Editing a minibinder against ATP synthase subunit delta

A protein surface that mixes hydrophobic and charged side chains poses an awkward problem: a binder must cover the former without leaving the latter cut off from both water and a partner. Here that surface belonged to ATP synthase subunit delta from the Parcubacteria group, possibly a single domain of it, and the binder had 72 residues. All structures and changes in binding described below were predicted by computation, and none was measured.

Target sequence: MKISNRQYAVSLYETVKDAKNNEQKKEVIKNFITLLVKNNNLNKASGIIEEFNKIWAKETGIIDATVFSATKLDKESLEDLEKFAINVSGAKEVIIDNQIDKEVLAGFILKVGDQILDGSMKTKIKELKAEMGK

Starting binder: SKAELYIPLSMMRDIFKEVLPDLKALLPKVEARDALEGTKESKEAVENTKRNIEISKALIKQTADKMEKLAN

Structure prediction before any mutation:
């Protein structure tokens, strides 16, 4: 039977979630990594970890989001965007990565899951120019 | 909730930090065996051990970088 990275990750997740404390979780993960080394499969570890993190996020209700802004947003602004992203996504928690994009004149572009919410001034000026050209 | 994301990542990073010195200690042993035997299998053991050392270094960095990103 050929076992995919996702099948490994599902098995690992099911074992880790059933562990009673953090020490047991660490032992489960250690045994798993040791098995990969023993079976000469450590090259798969990066892909398995990536799939495990996706499952962990999904099962705990956590979604990644990216916000693009001209300058680094302060902590209060990021917290407000986090609350907004939770409300629009229905997630339990949202982790926001603030990336700087000089093409965002003011405001922000928020990417949550498959959605893109564009509240930038550049887009509003472009929309105004289009209306004036009518 | 963010702490929950860190727990599996930090455990993985720490385990790779434990695995790396074990692999480094294994390397001279498999090299000595290959010097005596010179088989396809003993040569593969050397190459696999070297590869696993490099993979472990990369995974330590990968997990540390992900944790730093999530902390910011």
């Amino acid at each position: 039977m050929k076992i995919s990275n996702r099948q490994y990750a599902v098995s690992l997740y099911e074992t880790v979630k059933d562990a009673k404390n953090n020490e047991q979780k660490k032992e489960v993960i250690k045994n798993f990594i040791t098995l990969l080394v023993k079976n000469n499969n450590l090259n798969k570890a990066s892909g398995i970890i990536e799939e495990f993190n996706k499952i962990w996020a999904k099962e705990t209700g956590i979604i990644d989001a990216t916000v693009f802004s001209a300058t680094k947003l302060d902590k209060e602004s990021l917290e407000d965007l986090e609350k907004f992203a939770i409300n629009v996504s229905g997630a339990k928690e949202v982790i926001i990565d603030n990336q700087i994009d000089k093409e965002v004149l003011a405001g922000f572009i928020l990417k949550v899951g498959d959605q893109i919410l564009d509240g930038s001034m550049k887009t509003k000026i472009k929309e105004l120019k289009a209306e004036m050209g009518k | 909730s963010k702490a929950e994301l860190y727990i599996p990542l930090s455990m993985m990073r720490d385990i790779f930090k434990e695995v790396l010195p074990d692999l480094k200690a294994l390397l001279p042993k498999v090299e000595a065996r290959d010097a005596l035997e010179g088989t396809k299998e003993s040569k593969e053991a050397v190459e696999n051990t070297k590869r696993n050392i490099e993979i472990s270094k990369a995974l330590i960095k990968q997990t540390a970088d992900k944790m730093e990103k999530l902390a910011n």

At the start, binder helix 1 lay along the target's I29, I33, I49, F52 and W56, while helix 2 crossed target L42 to S46. Both ends of the binder reached the target's strands, near I95. Each trial edited the best binder so far, called the template.

Trial 1, K40E/T63V, ranked better than the starting design. Binder position 40 had no lasting target contact with either charge. T63 had none either, but V63 brushed the target's I49, and binder L59 gained contact with target L42. Swapping a hydroxyl for a methyl plausibly suited this nonpolar neighbourhood, although the edits were not tested separately. Both entered the template.

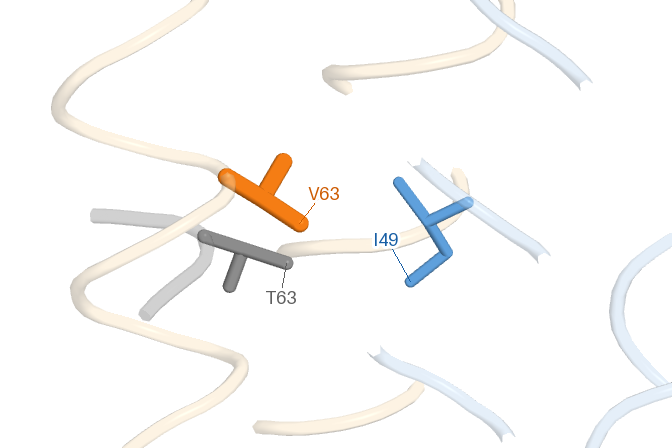
T63V beside target I49, with the old side chain in gray, the new one in orange and target residues in blue. In every panel, a dashed line is a polar contact in that particular model; the text goes by what most predictions agree on, which may be fewer bonds.

Trial 2, K69R/L70M, was predicted to impair binding. The template's K69 formed a salt bridge with the target's D97, whereas R69 only rested against it, despite carrying the same charge. M70 met target I95 as leucine had. Nearby, binder K66 switched its salt bridge from target E50 to D64, and L59 lost target L42, so the cost may have been spread along helix 2.

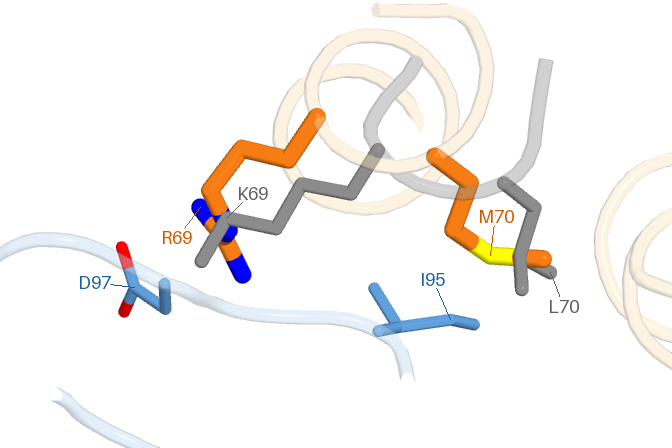
K69R/L70M with target I95 and D97.

In trial 3, S1L/N72E ranked worse. Binder S1 had grazed the target's T60, I62 and E93, and L1 made a backbone hydrogen bond to E93. Position 72 stayed clear of the target. Binder K66 lost its salt bridge to target E50 and Q62 fitted less closely against target S46, losses that may have outweighed the new bond.

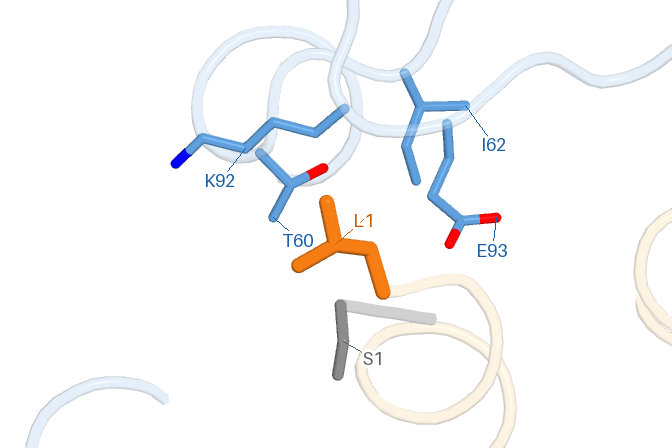
S1L with target T60, I62, K92 and E93.

Trial 4, L5F/Q62K, was predicted to be deleterious. Binder L5 had lain against the target's N53 and W56; F5 kept N53 and reached A57, I62 and I95, but left W56. Binder K62 gained a salt bridge with target E50 and still hydrogen-bonded to S46, though without glutamine's bond to the S46 backbone. Binder M12 also lost target I29, and L59 lost L42 and A45. The new contacts apparently did not repay the looser packing along the target's helices.

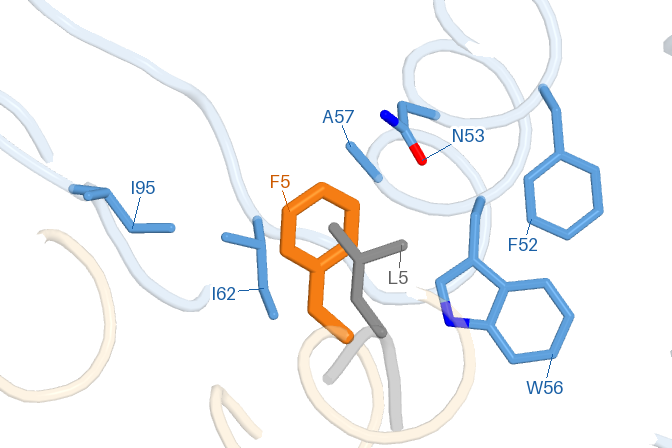
L5F with target F52, N53, W56, A57, I62 and I95.

Trial 5, L5D/K66L, ranked far worse, and the binder could no longer be placed reliably. The edits removed the leucine that met target N53 and W56, and the lysine that paired with target E50. A short, acidic aspartate would be expected to cover tryptophan poorly and to be repelled by the target's nearby D64, but either edit could have been responsible.

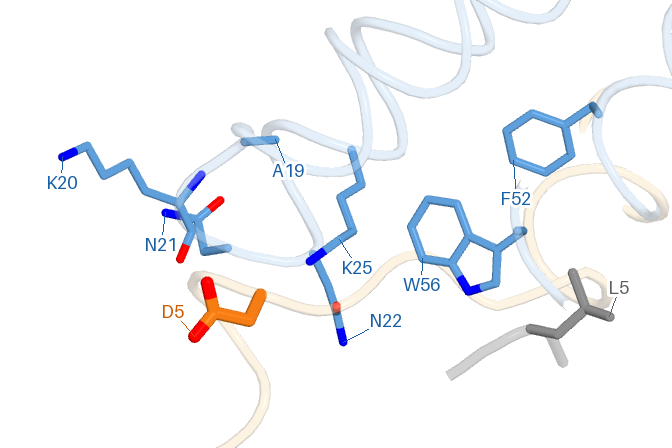
L5D, with the variant laid onto the template's pose, showing target A19, K20, N21, N22, K25, F52 and W56.

K2P/L59N, in trial 6, was predicted to impair binding. Binder K2 had made a salt bridge to target E82 and a backbone hydrogen bond to E93. Proline, with neither a charge nor a backbone NH, simply lay against target E93 and I95, and binder E4 lost its backbone bond to target W56. Binder L59 had sat snugly on the target's L42, A45 and S46, which the smaller, polar N59 only skimmed. Both edits gave up plausible sources of stability.

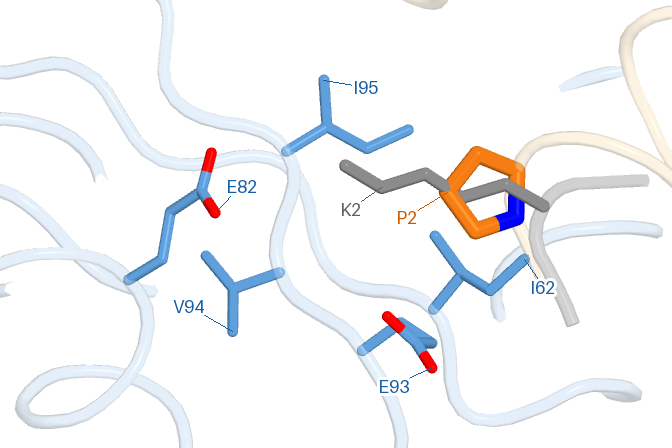
K2P with target I62, E82, E93, V94 and I95.

For trial 7, L59K/N72D, the predicted effect was strongly deleterious, and no dependable binding geometry emerged. Binder N72 had no steady partner to lose, so suspicion fell mainly on position 59. A lysine there would bring a charge to the largely nonpolar patch at target L42 and A45, with no acid among leucine's former partners to offset it.

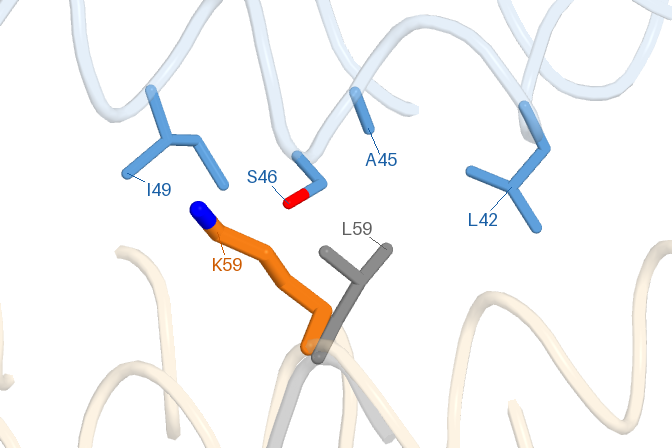
L59K, with the variant laid onto the template's pose, showing target L42, A45, S46 and I49.

Trial 8, L9I/F16M, ranked far worse and left the binder's position uncertain. Binder L9 had made only glancing contact with target N53, whereas F16 had lain against the target's I33 and I49. A flexible methionine may have filled that space less well than a flat ring. Isoleucine, branched close to the backbone, might also have disturbed the binder's own helix.

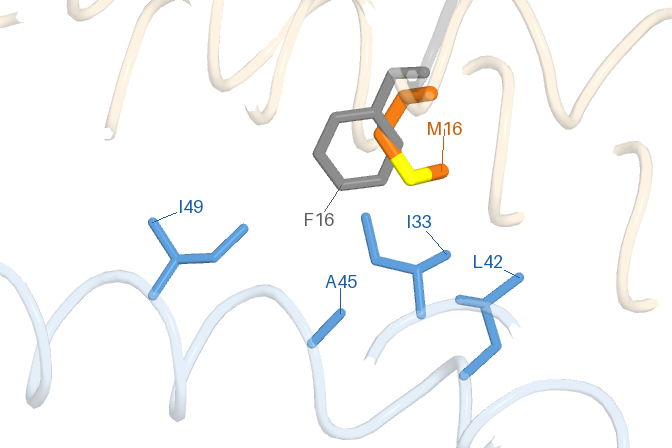
F16M with target I33, L42, A45 and I49.

Trial 9, E4Q/I7N, was predicted to impair binding greatly. Binder E4 had a backbone hydrogen bond to the target's W56, while Q4 just grazed target I62. N7 lost the faint contact that I7 had made with target N22, and binder K2 lost its backbone bond to target E93. The start of helix 1 seemed to have been unseated, though these few changes did not fully explain so large a drop.

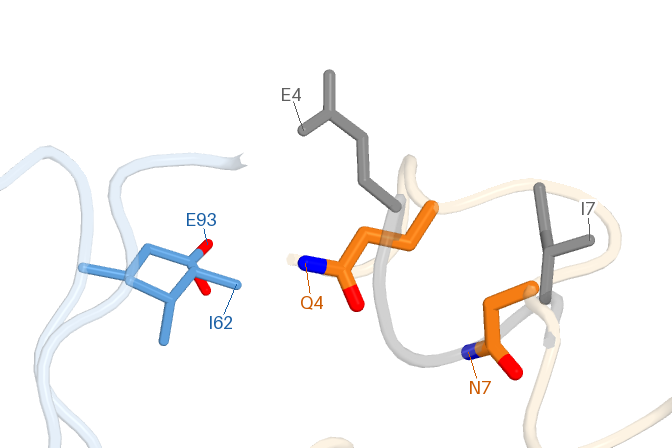
E4Q/I7N, with the old binder laid onto the new pose, showing target I62 and E93.

Trial 10, L5R/K66M, was predicted to be beneficial. Where leucine had met only target N53 and W56, binder R5 ran its long aliphatic stem along the target's W56, A57 and I62. It also hydrogen-bonded to N53 and the backbone of I62, and formed a salt bridge with D64. Arginine thus offered both the nonpolar and the polar chemistry that this spot presented. Binder M66 traded lysine's salt bridge with target E50 for packing against target I49 and N53. Some contacts were lost, including binder L70 with target I95, and the edits could not be credited separately. Both joined the template.

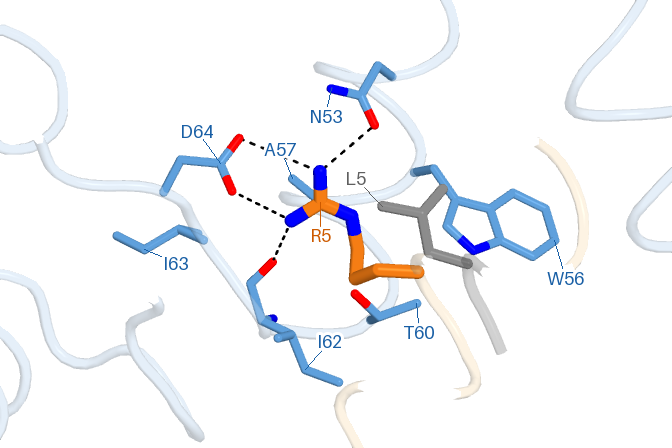
L5R with target N53, W56, A57, T60, I62, I63 and D64.

In trial 11, L9Q/I15Y ranked far worse, with no trustworthy model of the complex. Binder I15 had nestled among the target's K26, I29, K30 and I33, where tyrosine may have been too bulky. The other edit made binder position 9 polar and could have contributed as well.

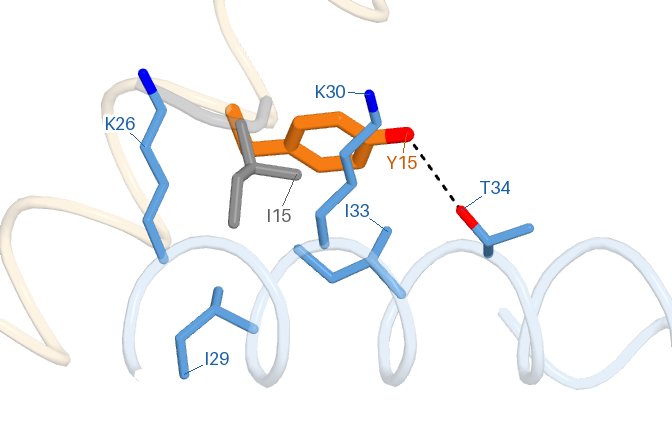
I15Y with target K26, I29, K30, I33 and T34.

R51K/L59F, in trial 12, was predicted to be highly deleterious. K51 lost the slight contact that binder R51 had with target N40. F59 kept the target's A45 but exchanged L42 and S46 for I49. Around it, binder F16 moved from target I49 toward L42, I15 lost target I29, and Q62 lost a hydrogen bond to target S46. The ring appeared to displace its neighbours, suggesting that shape mattered here as well as hydrophobicity.

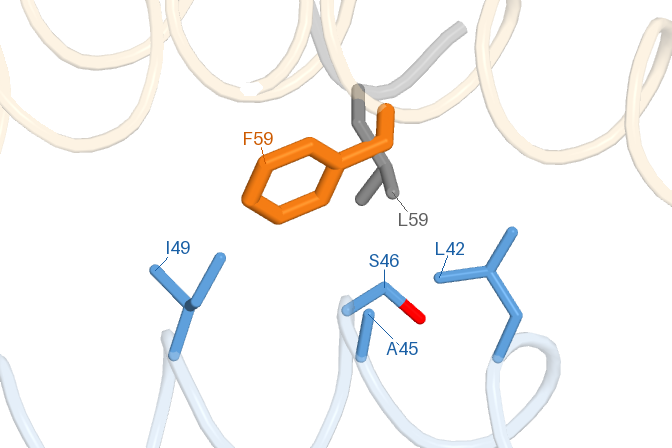
L59F with target L42, A45, S46 and I49.

Trial 13, L9N/L20K, ranked far worse. Binder N9 gained a hydrogen bond to the target's N53, but R5 lost its own bonds to N53 and the I62 backbone, along with its contact with A57. The asparagine may have competed with the arginine. Neither L20 nor K20 held a target contact, so any cost there might have come from the binder's fold. Every replacement of L9 had accompanied a large decline, though always with a second edit.

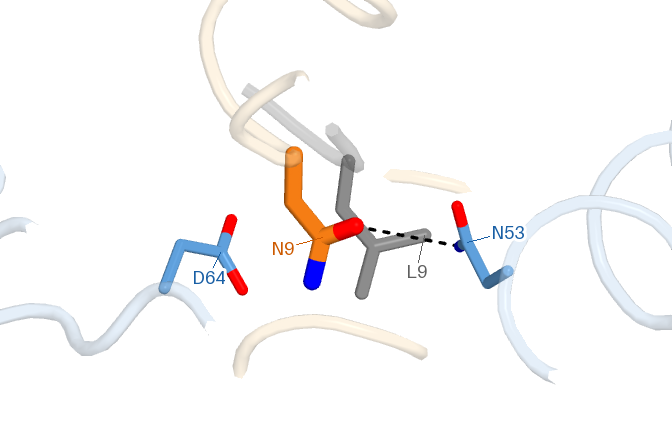
L9N, with the old binder laid onto the new pose, showing target N53 and D64.

Trial 14, E40K/N48A, was predicted to be neutral, and the template was retained. Binder position 40 again made no steady target contact, and A48 gave up only a marginal one with the target's N40. Since this restored the original lysine, it hinted that T63V had been the useful part of trial 1, unless the two present edits cancelled each other.

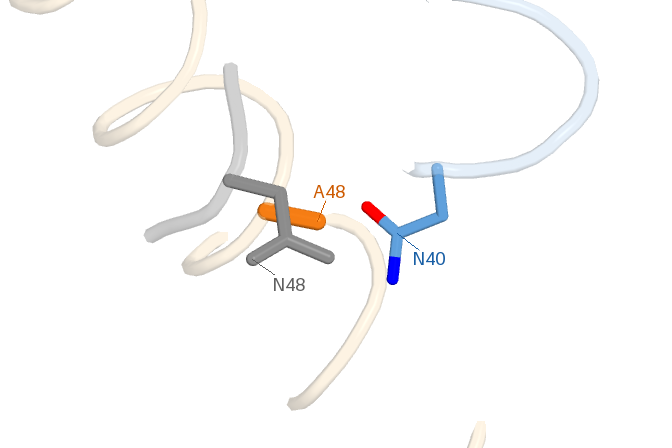
N48A with target N40.

Trial 15, E4M/L23Y, was predicted to improve binding. Binder M4 kept the backbone hydrogen bond to target W56 and added nonpolar contact with target I62. Binder L23 had made no lasting contact, but the longer Y23 reached the target's L42. Binder V19 now met target V37, and binder N48 and N52 hydrogen-bonded to target N40, while N52 left target L42 and I15 left target K26. The gain plausibly came from extending the interface at both ends of helix 1. Both edits were carried forward.

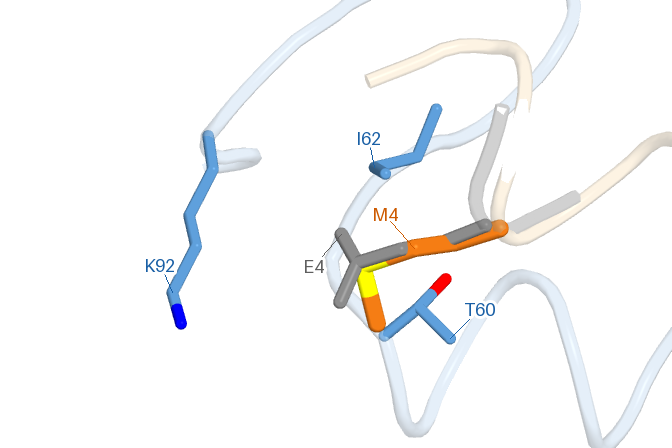
E4M with target T60, I62 and K92.

Trial 16, R5L/A58M, ranked worse. Back as leucine, binder position 5 touched only the target's W56, losing the hydrogen bonds, the salt bridge with D64 and the contacts with A57 and I62. M58 merely brushed target S46, where alanine had made no steady contact. This supported a real contribution from arginine, although a cost from M58 could not be excluded.

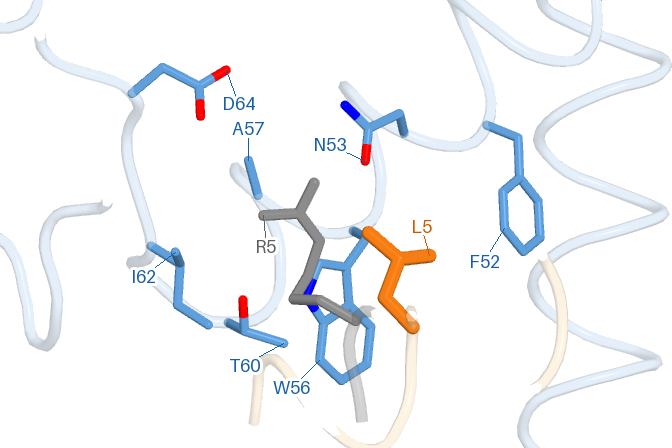
R5L with target F52, N53, W56, A57, T60, I62 and D64.

The best design overall came from trial 15 and carried E4M/L5R/L23Y/K40E/T63V/K66M. It ranked far better than the start, and its interface was predicted with confidence.

Final binder: SKAMRYIPLSMMRDIFKEVLPDYKALLPKVEARDALEGTEESKEAVENTKRNIEISKALIKQVADMMEKLAN

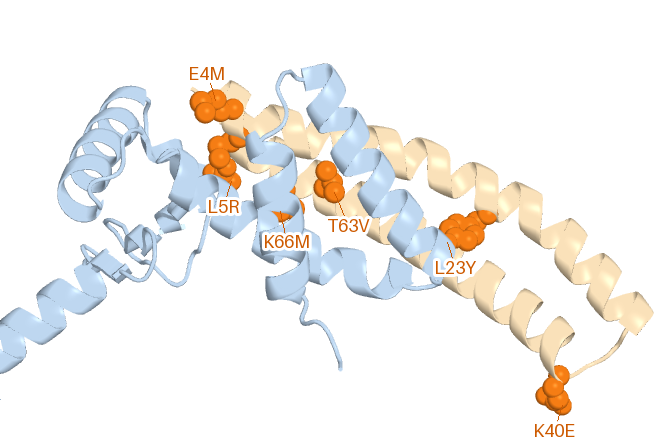
The final complex, with the target in pale blue, the binder in pale orange and the side chains that differ from the start as orange spheres.

The predictions favored a closely fitted hydrophobic centre. On helix 1, binder P8, M11, M12, I15 and F16 covered the target's I29, I33, I49, F52 and W56, with a compact aliphatic side chain at 15 and an aromatic one at 16. On helix 2, they favored leucine at 59 against target L42, A45 and S46, and nonpolar V63 and M66 against target I49. Binder M4 and Y23 extended this cover to target I62 and L42. Around the centre, they favored polar groups with well-placed partners: above all a long, positive arginine at binder position 5, spanning target W56 to D64, along with Q62 at target S46 and K69 near target D97.

The predictions disfavored designs with an acid or a bulky ring at binder position 5, tyrosine at 15, methionine at 16, a polar, charged or aromatic residue at 59, or any tested replacement for L9. Because edits came in pairs, these preferences remained inferences. A new hydrogen bond or salt bridge tended not to help the ranking when established contacts were lost along with it.